Mutating a minibinder against a bacterial PIN domain protein

The target is a bacterial PIN domain protein: MRDRIFIDTNILIYSISKNCQKCEIARQILIDNADLITLSSQVINEFINVCIKKKILSEELTFMYANEFMDIFDFYIISKKEIRLAISIKQRYGFSYWDSLIIASALESGSSVLYTEDLHHNQKIENSLKIINPFAKRE

The starting minibinder is: DELIELVKEFIEEVKKDGLDDEEGEIIIYEVERILFFLKLARKKFKKELEEVDDEDEKEELKKKYYELYVKYYLFQFKKFKEKYLELLQ

Every structure here is a prediction, and whether a mutation strengthens, weakens or preserves binding is computed rather than measured.

With Glu51Asp and Tyr73His, the binder is predicted to bind less tightly than the starting design, our first incumbent. The shorter Asp51 gives up a salt bridge to the target's Arg2, and His73 only grazes the target's Glu68, where tyrosine made a hydrogen bond. Either loss could matter.

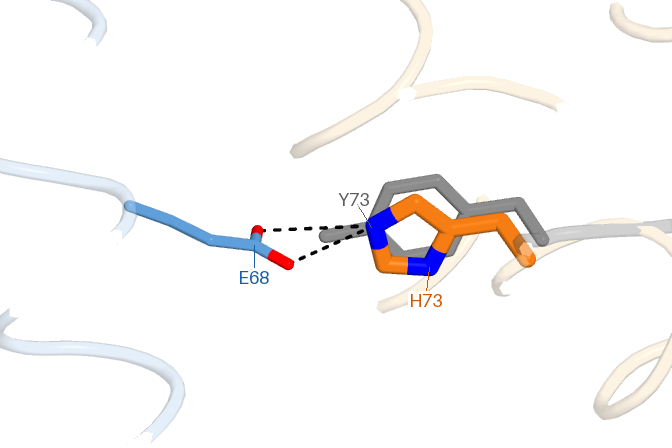
Tyr73His near the target's Glu68, with the old binder laid onto the new pose, the old side chain gray, the new one orange and target residues blue. Dashes in these pictures mark polar contacts in a single prediction; the description keeps to bonds found in a majority of the models.

Next comes Tyr29Gln with Leu40Ala, a predicted tighter binder that becomes the incumbent. Gln29 keeps the target's Leu61 but loses hydrogen bonds to Ile16 and Tyr65. Ala40 touches only the target's Phe73, where leucine also reached Leu30, Ile31, Ala34 and Ile72. The binder's Phe36 now meets the target's Phe69 and Phe73, so a smaller neighbor may let it settle in.

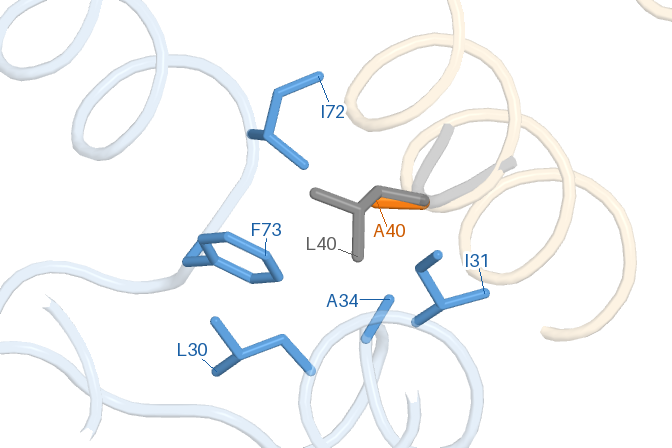
Leu40Ala with the target's Leu30, Ile31, Ala34, Ile72 and Phe73.

The Glu30Asp, Phe37Arg variant performs far worse than the incumbent in the prediction, and no reliable pose emerges. Glu30 hardly touched the target, but Phe37 lay against its Tyr65, Glu68, Phe69 and Ile72. Putting a charge into that largely greasy patch is the likelier problem.

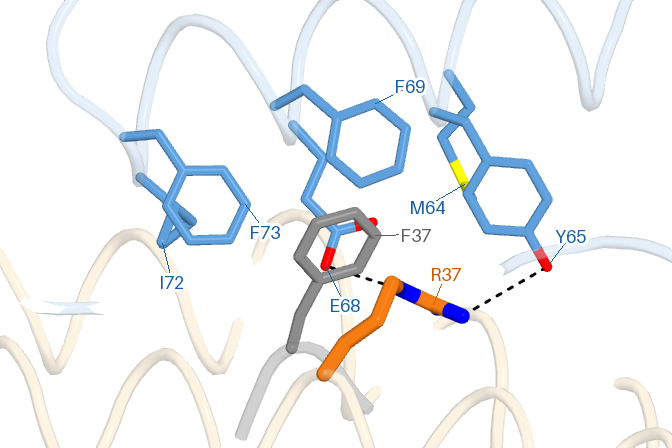
Phe37Arg with the target's Tyr65, Glu68, Phe69 and Ile72.

Given Gln29Phe, Lys43Arg, Leu68Lys and Tyr69His, the binder is expected to bind better, and all four carry forward. Phe29 spreads across the target's Lys18, Leu57, Leu61 and Tyr65. Arg43 keeps a hydrogen bond to the target's Asp32 backbone and adds a salt bridge to Asp35, despite nearing the like-charged Arg2. Lys68 just brushes the target's Asp71, while His69 stays on Ile72 but drops a hydrogen bond to the Asp71 backbone. The added packing and charge pairing plausibly help, though no mutation can take sole credit.

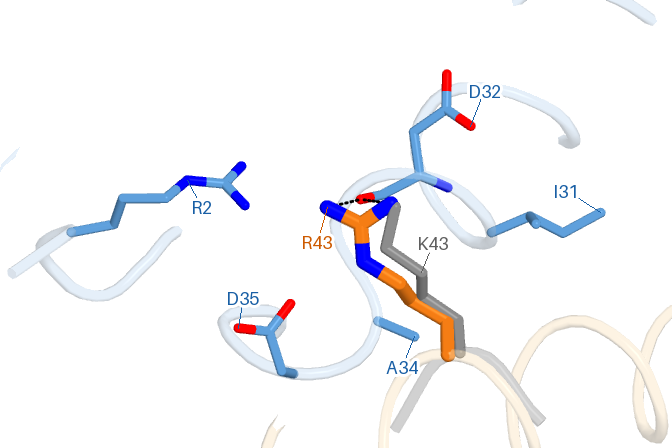
Lys43Arg with the target's Arg2, Asp32, Ala34 and Asp35.

With Phe36Lys and Gln76Lys, predicted binding is far weaker, and the model cannot place the binder with confidence. Phe36 had covered the target's Arg27, Leu30, Ile31 and Phe69, and Gln76 had hydrogen-bonded to its Glu68. Lysine seems ill suited to hydrophobic surface beside an arginine.

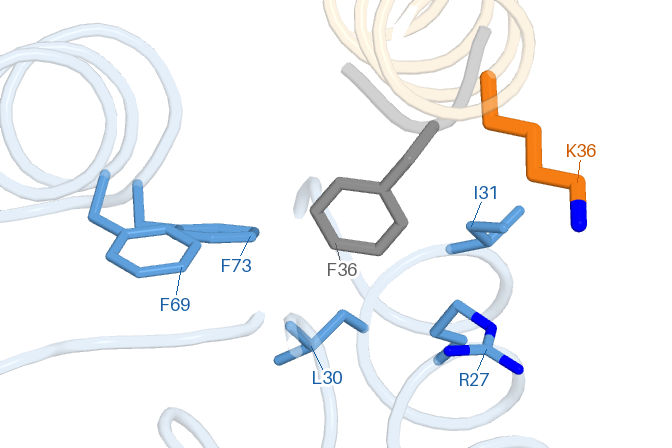
Phe36Lys with the target's Arg27, Leu30, Ile31 and Phe69.

The next variant combines Arg33Gln, Phe36Leu, Lys47Pro and Tyr72Gln, and is a far looser predicted binder. Gln33 trades a salt bridge with the target's Glu68 for a hydrogen bond to the Ser15 backbone. Leu36 falls short of the target's Phe69, and Gln72 still hydrogen-bonds to Glu68 but no longer rests against it. Pro47 leaves the target's Asp35 and may also distort the binder's second helix.

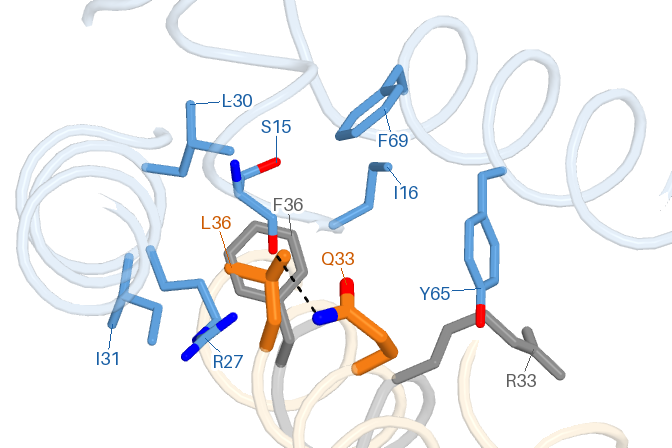
Phe36Leu and Arg33Gln with the target's Ser15, Ile16, Arg27, Leu30, Ile31, Tyr65 and Phe69.

The Ile34Gln variant does far worse than the incumbent computationally. Ile34 had no lasting contact with the target, and glutamine actually adds a hydrogen bond to its Glu68. But the binder's Phe29 leaves the target's Leu61 and Tyr65, and the binder's Arg33 moves from Met64 toward the like-charged Arg27. Isoleucine may support the helix in a way that keeps these side chains aligned.

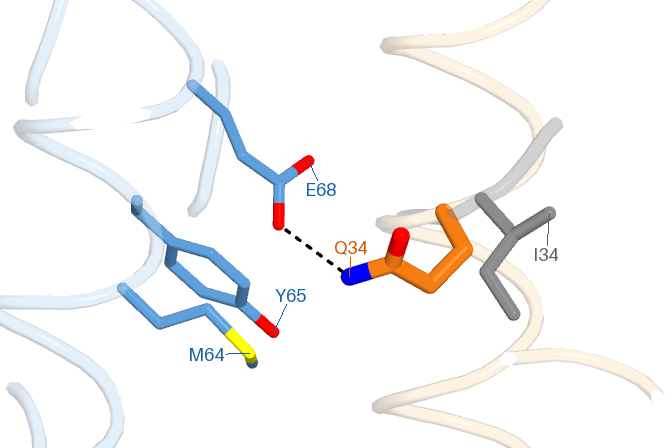
Ile34Gln with the target's Met64, Tyr65 and Glu68.

If the binder receives Glu30Leu, it is expected to bind worse. Leucine, like glutamate, only skims the target's Leu61, so the added hydrophobicity buys little. Elsewhere, the binder's Phe29, Phe36 and Gln76 lose the target's Leu61, Phe69 and Glu68, respectively, which suggests an indirect cost.

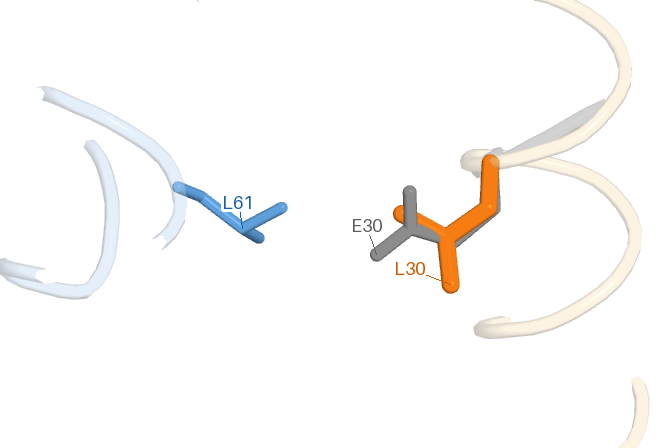
Glu30Leu beside the target's Leu61.

With Phe37Leu and Tyr73Phe, the modelled binder holds on far less tightly. Leu37 touches the same target residues as phenylalanine, though perhaps less snugly. Phe73 still leans on the target's Glu68 but lacks the hydroxyl to hydrogen-bond with it. The binder's Phe29 and Arg33 also lose packing, so even conservative swaps can unsettle this interface.

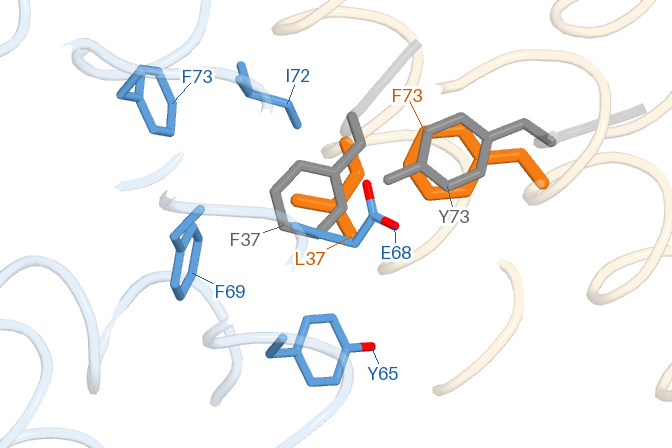
Phe37Leu and Tyr73Phe with the target's Tyr65, Glu68, Phe69 and Ile72.

Tyr73Arg is evaluated on its own, and the result is a far looser binder by prediction. Arginine forms a salt bridge with the target's Glu68, but the neighboring binder residue Tyr72 loses both its hydrogen bond and its packing there. Glu68 seems better served by the paired tyrosines than by another positive charge.

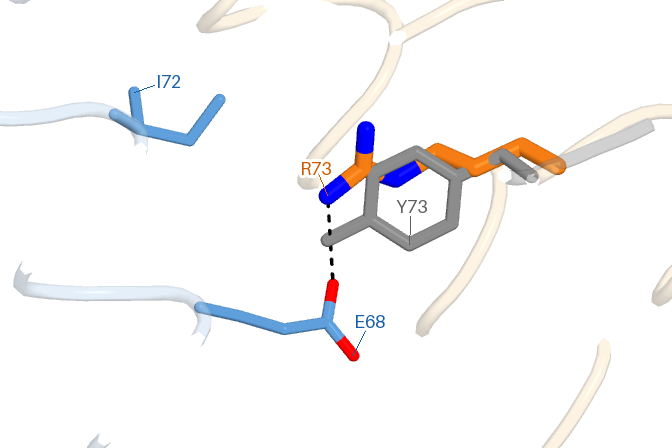
Tyr73Arg with the target's Glu68 and Ile72.

The variant carrying Glu25Pro, Phe29Ser, Glu30Gly and Arg33Glu is computed to perform far worse. Ser29 retains only a glancing contact with the target's Lys18. Glu33 pairs with that lysine, abandoning Met64 and Glu68. Pro25 and Gly30 make no steady target contact, and both residue types tend to destabilize helices.

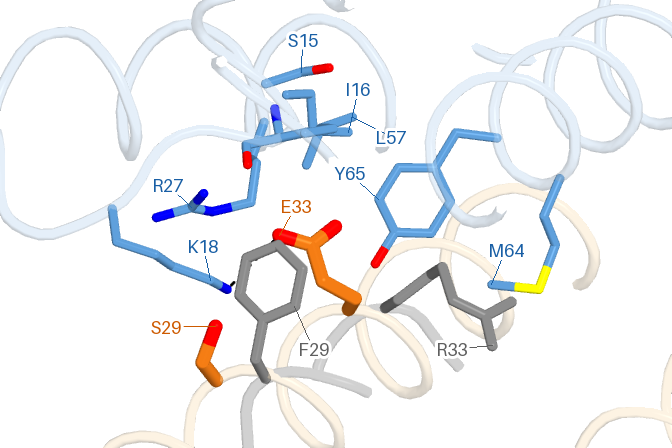
Arg33Glu and Phe29Ser with the target's Ile16, Lys18, Leu57, Met64 and Tyr65.

Given Ala40Leu and Lys47Tyr, the binder is predicted to bind far worse. Leu40 regains the target's Leu30 and Ile31, and Tyr47 lies against its Arg2 and Asp35, so the contacts do not explain the drop. The earlier gain with alanine hints that bulk at position 40 is unwelcome, but both comparisons include a second mutation.

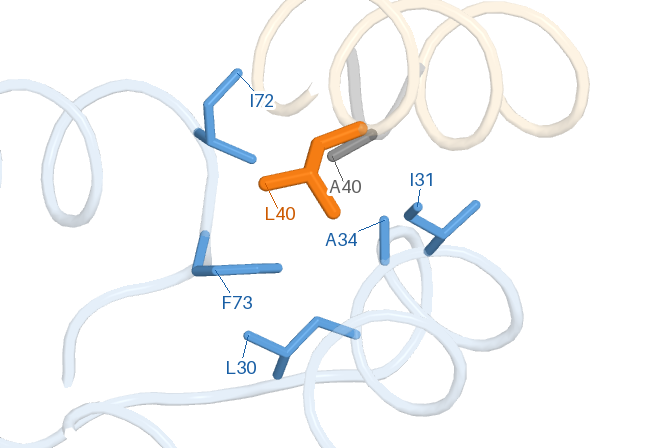
Ala40Leu with the target's Leu30, Ile31, Ala34, Ile72 and Phe73.

With Phe29Leu, the binder appears in the model to bind about as tightly, and the incumbent stays. Leucine keeps the target's Lys18 but gives up Leu57, Leu61 and Tyr65, while the binder's Phe36 picks up the target's Phe73. The ring's broad reach at position 29 therefore seems dispensable.

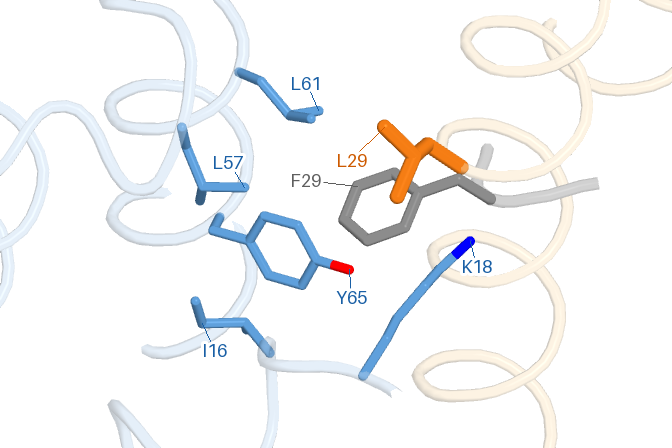
Phe29Leu with the target's Lys18, Leu57, Leu61 and Tyr65.

Next is Ile4Gln, which gives a tighter predicted binder and becomes the incumbent. Position 4 sits in the binder's first helix, and neither residue makes steady contact with the target. The interface offers no explanation, though an effect on the binder's own fold is possible.

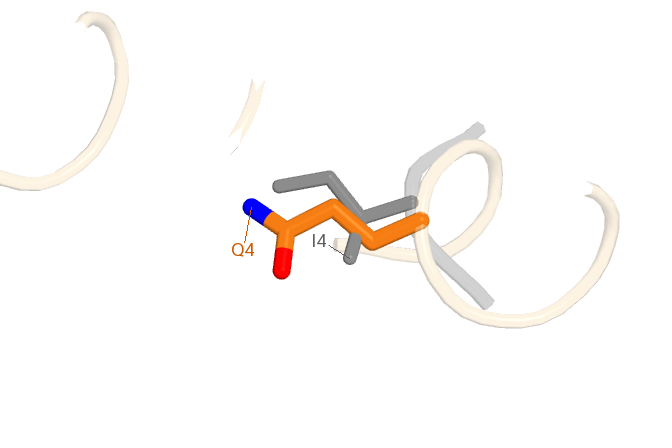
Ile4Gln, with no target residue close enough to draw.

The Arg33Asn variant fares worse than the incumbent in the calculation. Asparagine hydrogen-bonds to the target's Tyr65 and Ile16 backbone, but loses the packing on Met64 and the salt bridge to Glu68. The new bonds apparently cannot replace arginine's reach and charge.

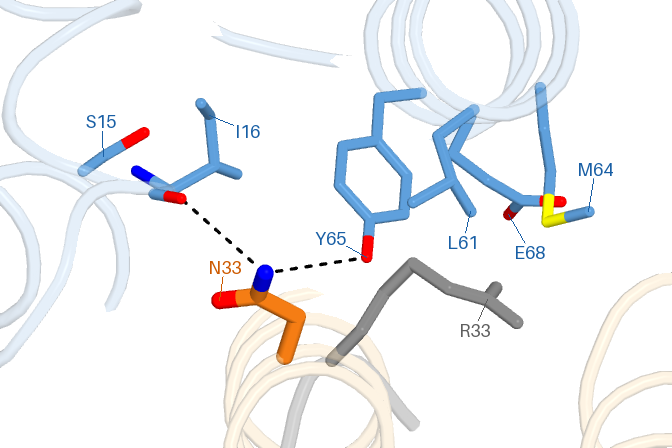
Arg33Asn with the target's Ile16, Met64, Tyr65 and Glu68.

If given Phe36Arg and Lys47Gln, the binder is expected to bind far worse. Gln47 still touches the target's Asp35, but Arg36 loses Leu30 and Phe69 and brings a positive charge close to Arg27. As with lysine, this patch seems a poor home for a basic side chain.

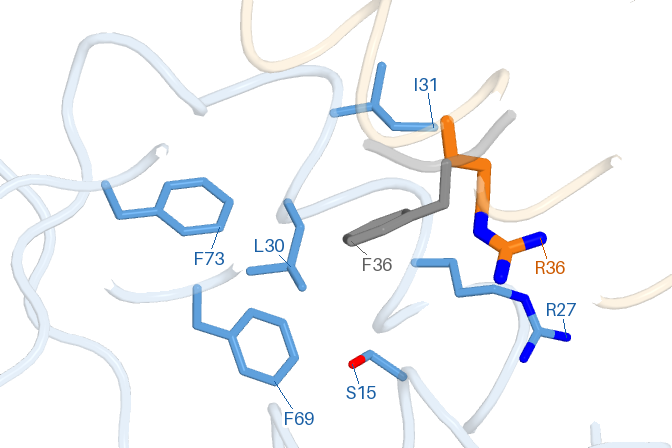
Phe36Arg with the target's Arg27, Leu30, Ile31 and Phe69.

With Ile34Gln, now on the Gln4 background, predicted binding is far weaker. Glutamine again hydrogen-bonds to the target's Glu68, while the binder's Arg33 loses its salt bridge there and drifts toward Arg27. The new bond may come at the expense of a more useful one.

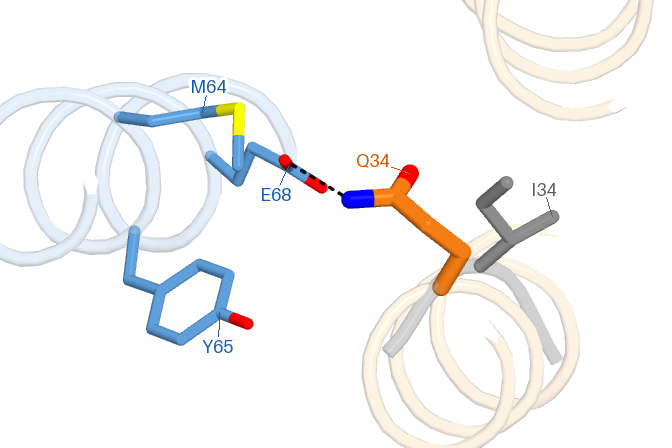
Ile34Gln with the target's Met64, Tyr65 and Glu68.

Combining Glu30Leu with Ile34Gln yields a far looser binder in the model. Leu30 now rests on the target's Leu61, and Gln34 only grazes Met64 and Glu68. The binder's Arg33 is displaced as before, so the disruption seems not to require a hydrogen bond from Gln34, and losing isoleucine may be the real cost.

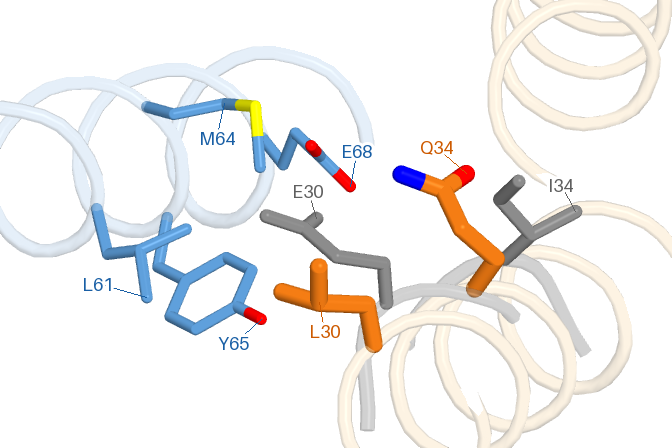
Glu30Leu and Ile34Gln with the target's Leu61, Met64 and Glu68.

The Phe29Tyr, Phe37Tyr variant is predicted to perform far worse than the incumbent. Tyr29 hydrogen-bonds to the target's Tyr65 and Ile16 backbone but leaves Leu57 and Leu61. Tyr37 keeps the target's Glu68 and Ile72 but loses Tyr65 and Phe69, perhaps because its hydroxyl fits poorly against those rings.

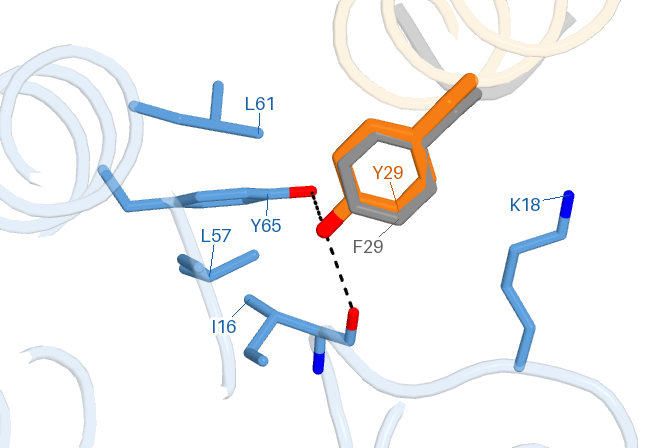
Phe29Tyr with the target's Ile16, Lys18, Leu57, Leu61 and Tyr65.

The best design is thus the Ile4Gln variant, which also carries Tyr29Phe, Leu40Ala, Lys43Arg, Leu68Lys and Tyr69His relative to the start. It is predicted to bind far better than the starting design, with a confidently modelled interface.

Its sequence is: DELQELVKEFIEEVKKDGLDDEEGEIIIFEVERILFFLKAARRKFKKELEEVDDEDEKEELKKKYYEKHVKYYLFQFKKFKEKYLELLQ

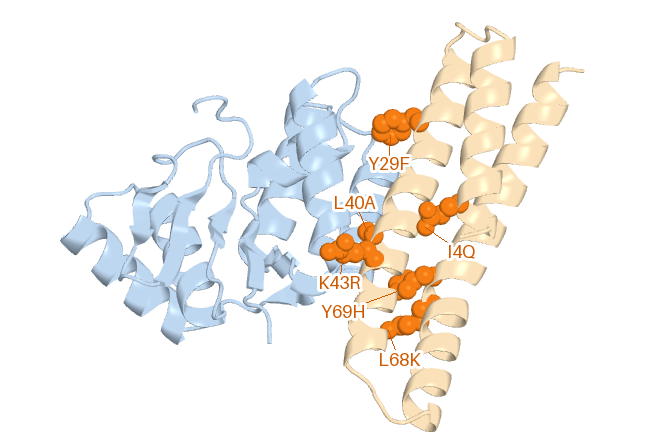
The final complex, with the target pale blue, the binder pale orange and side chains that differ from the start as orange spheres.

The predictions favor a binder whose second helix lays Phe36 and Phe37 over the target's hydrophobic patch of Leu30, Ile31, Tyr65, Phe69 and Ile72. Every variant replacing either ring fared far worse, though always alongside other mutations. Nearby, the favored binders have a small residue at position 40 and a hydrophobic one at 29, where phenylalanine and leucine do about equally well.

Around that patch, the predictions favor polar partners for the target's acids. Its Glu68 is met by the binder's Arg33, Tyr72, Tyr73 and Gln76, with single mutations supporting arginine at 33 and tyrosine at 73. The binder's Arg43 and Lys44 pair with the target's Asp35 and Asp74. Ile34, Glu30 and Gln4 are worth keeping despite little or no target contact. The models argue against charges on the hydrophobic patch, probably against proline or glycine in the binding helix, and against new hydrogen bonds that displace Arg33 from the target's Glu68.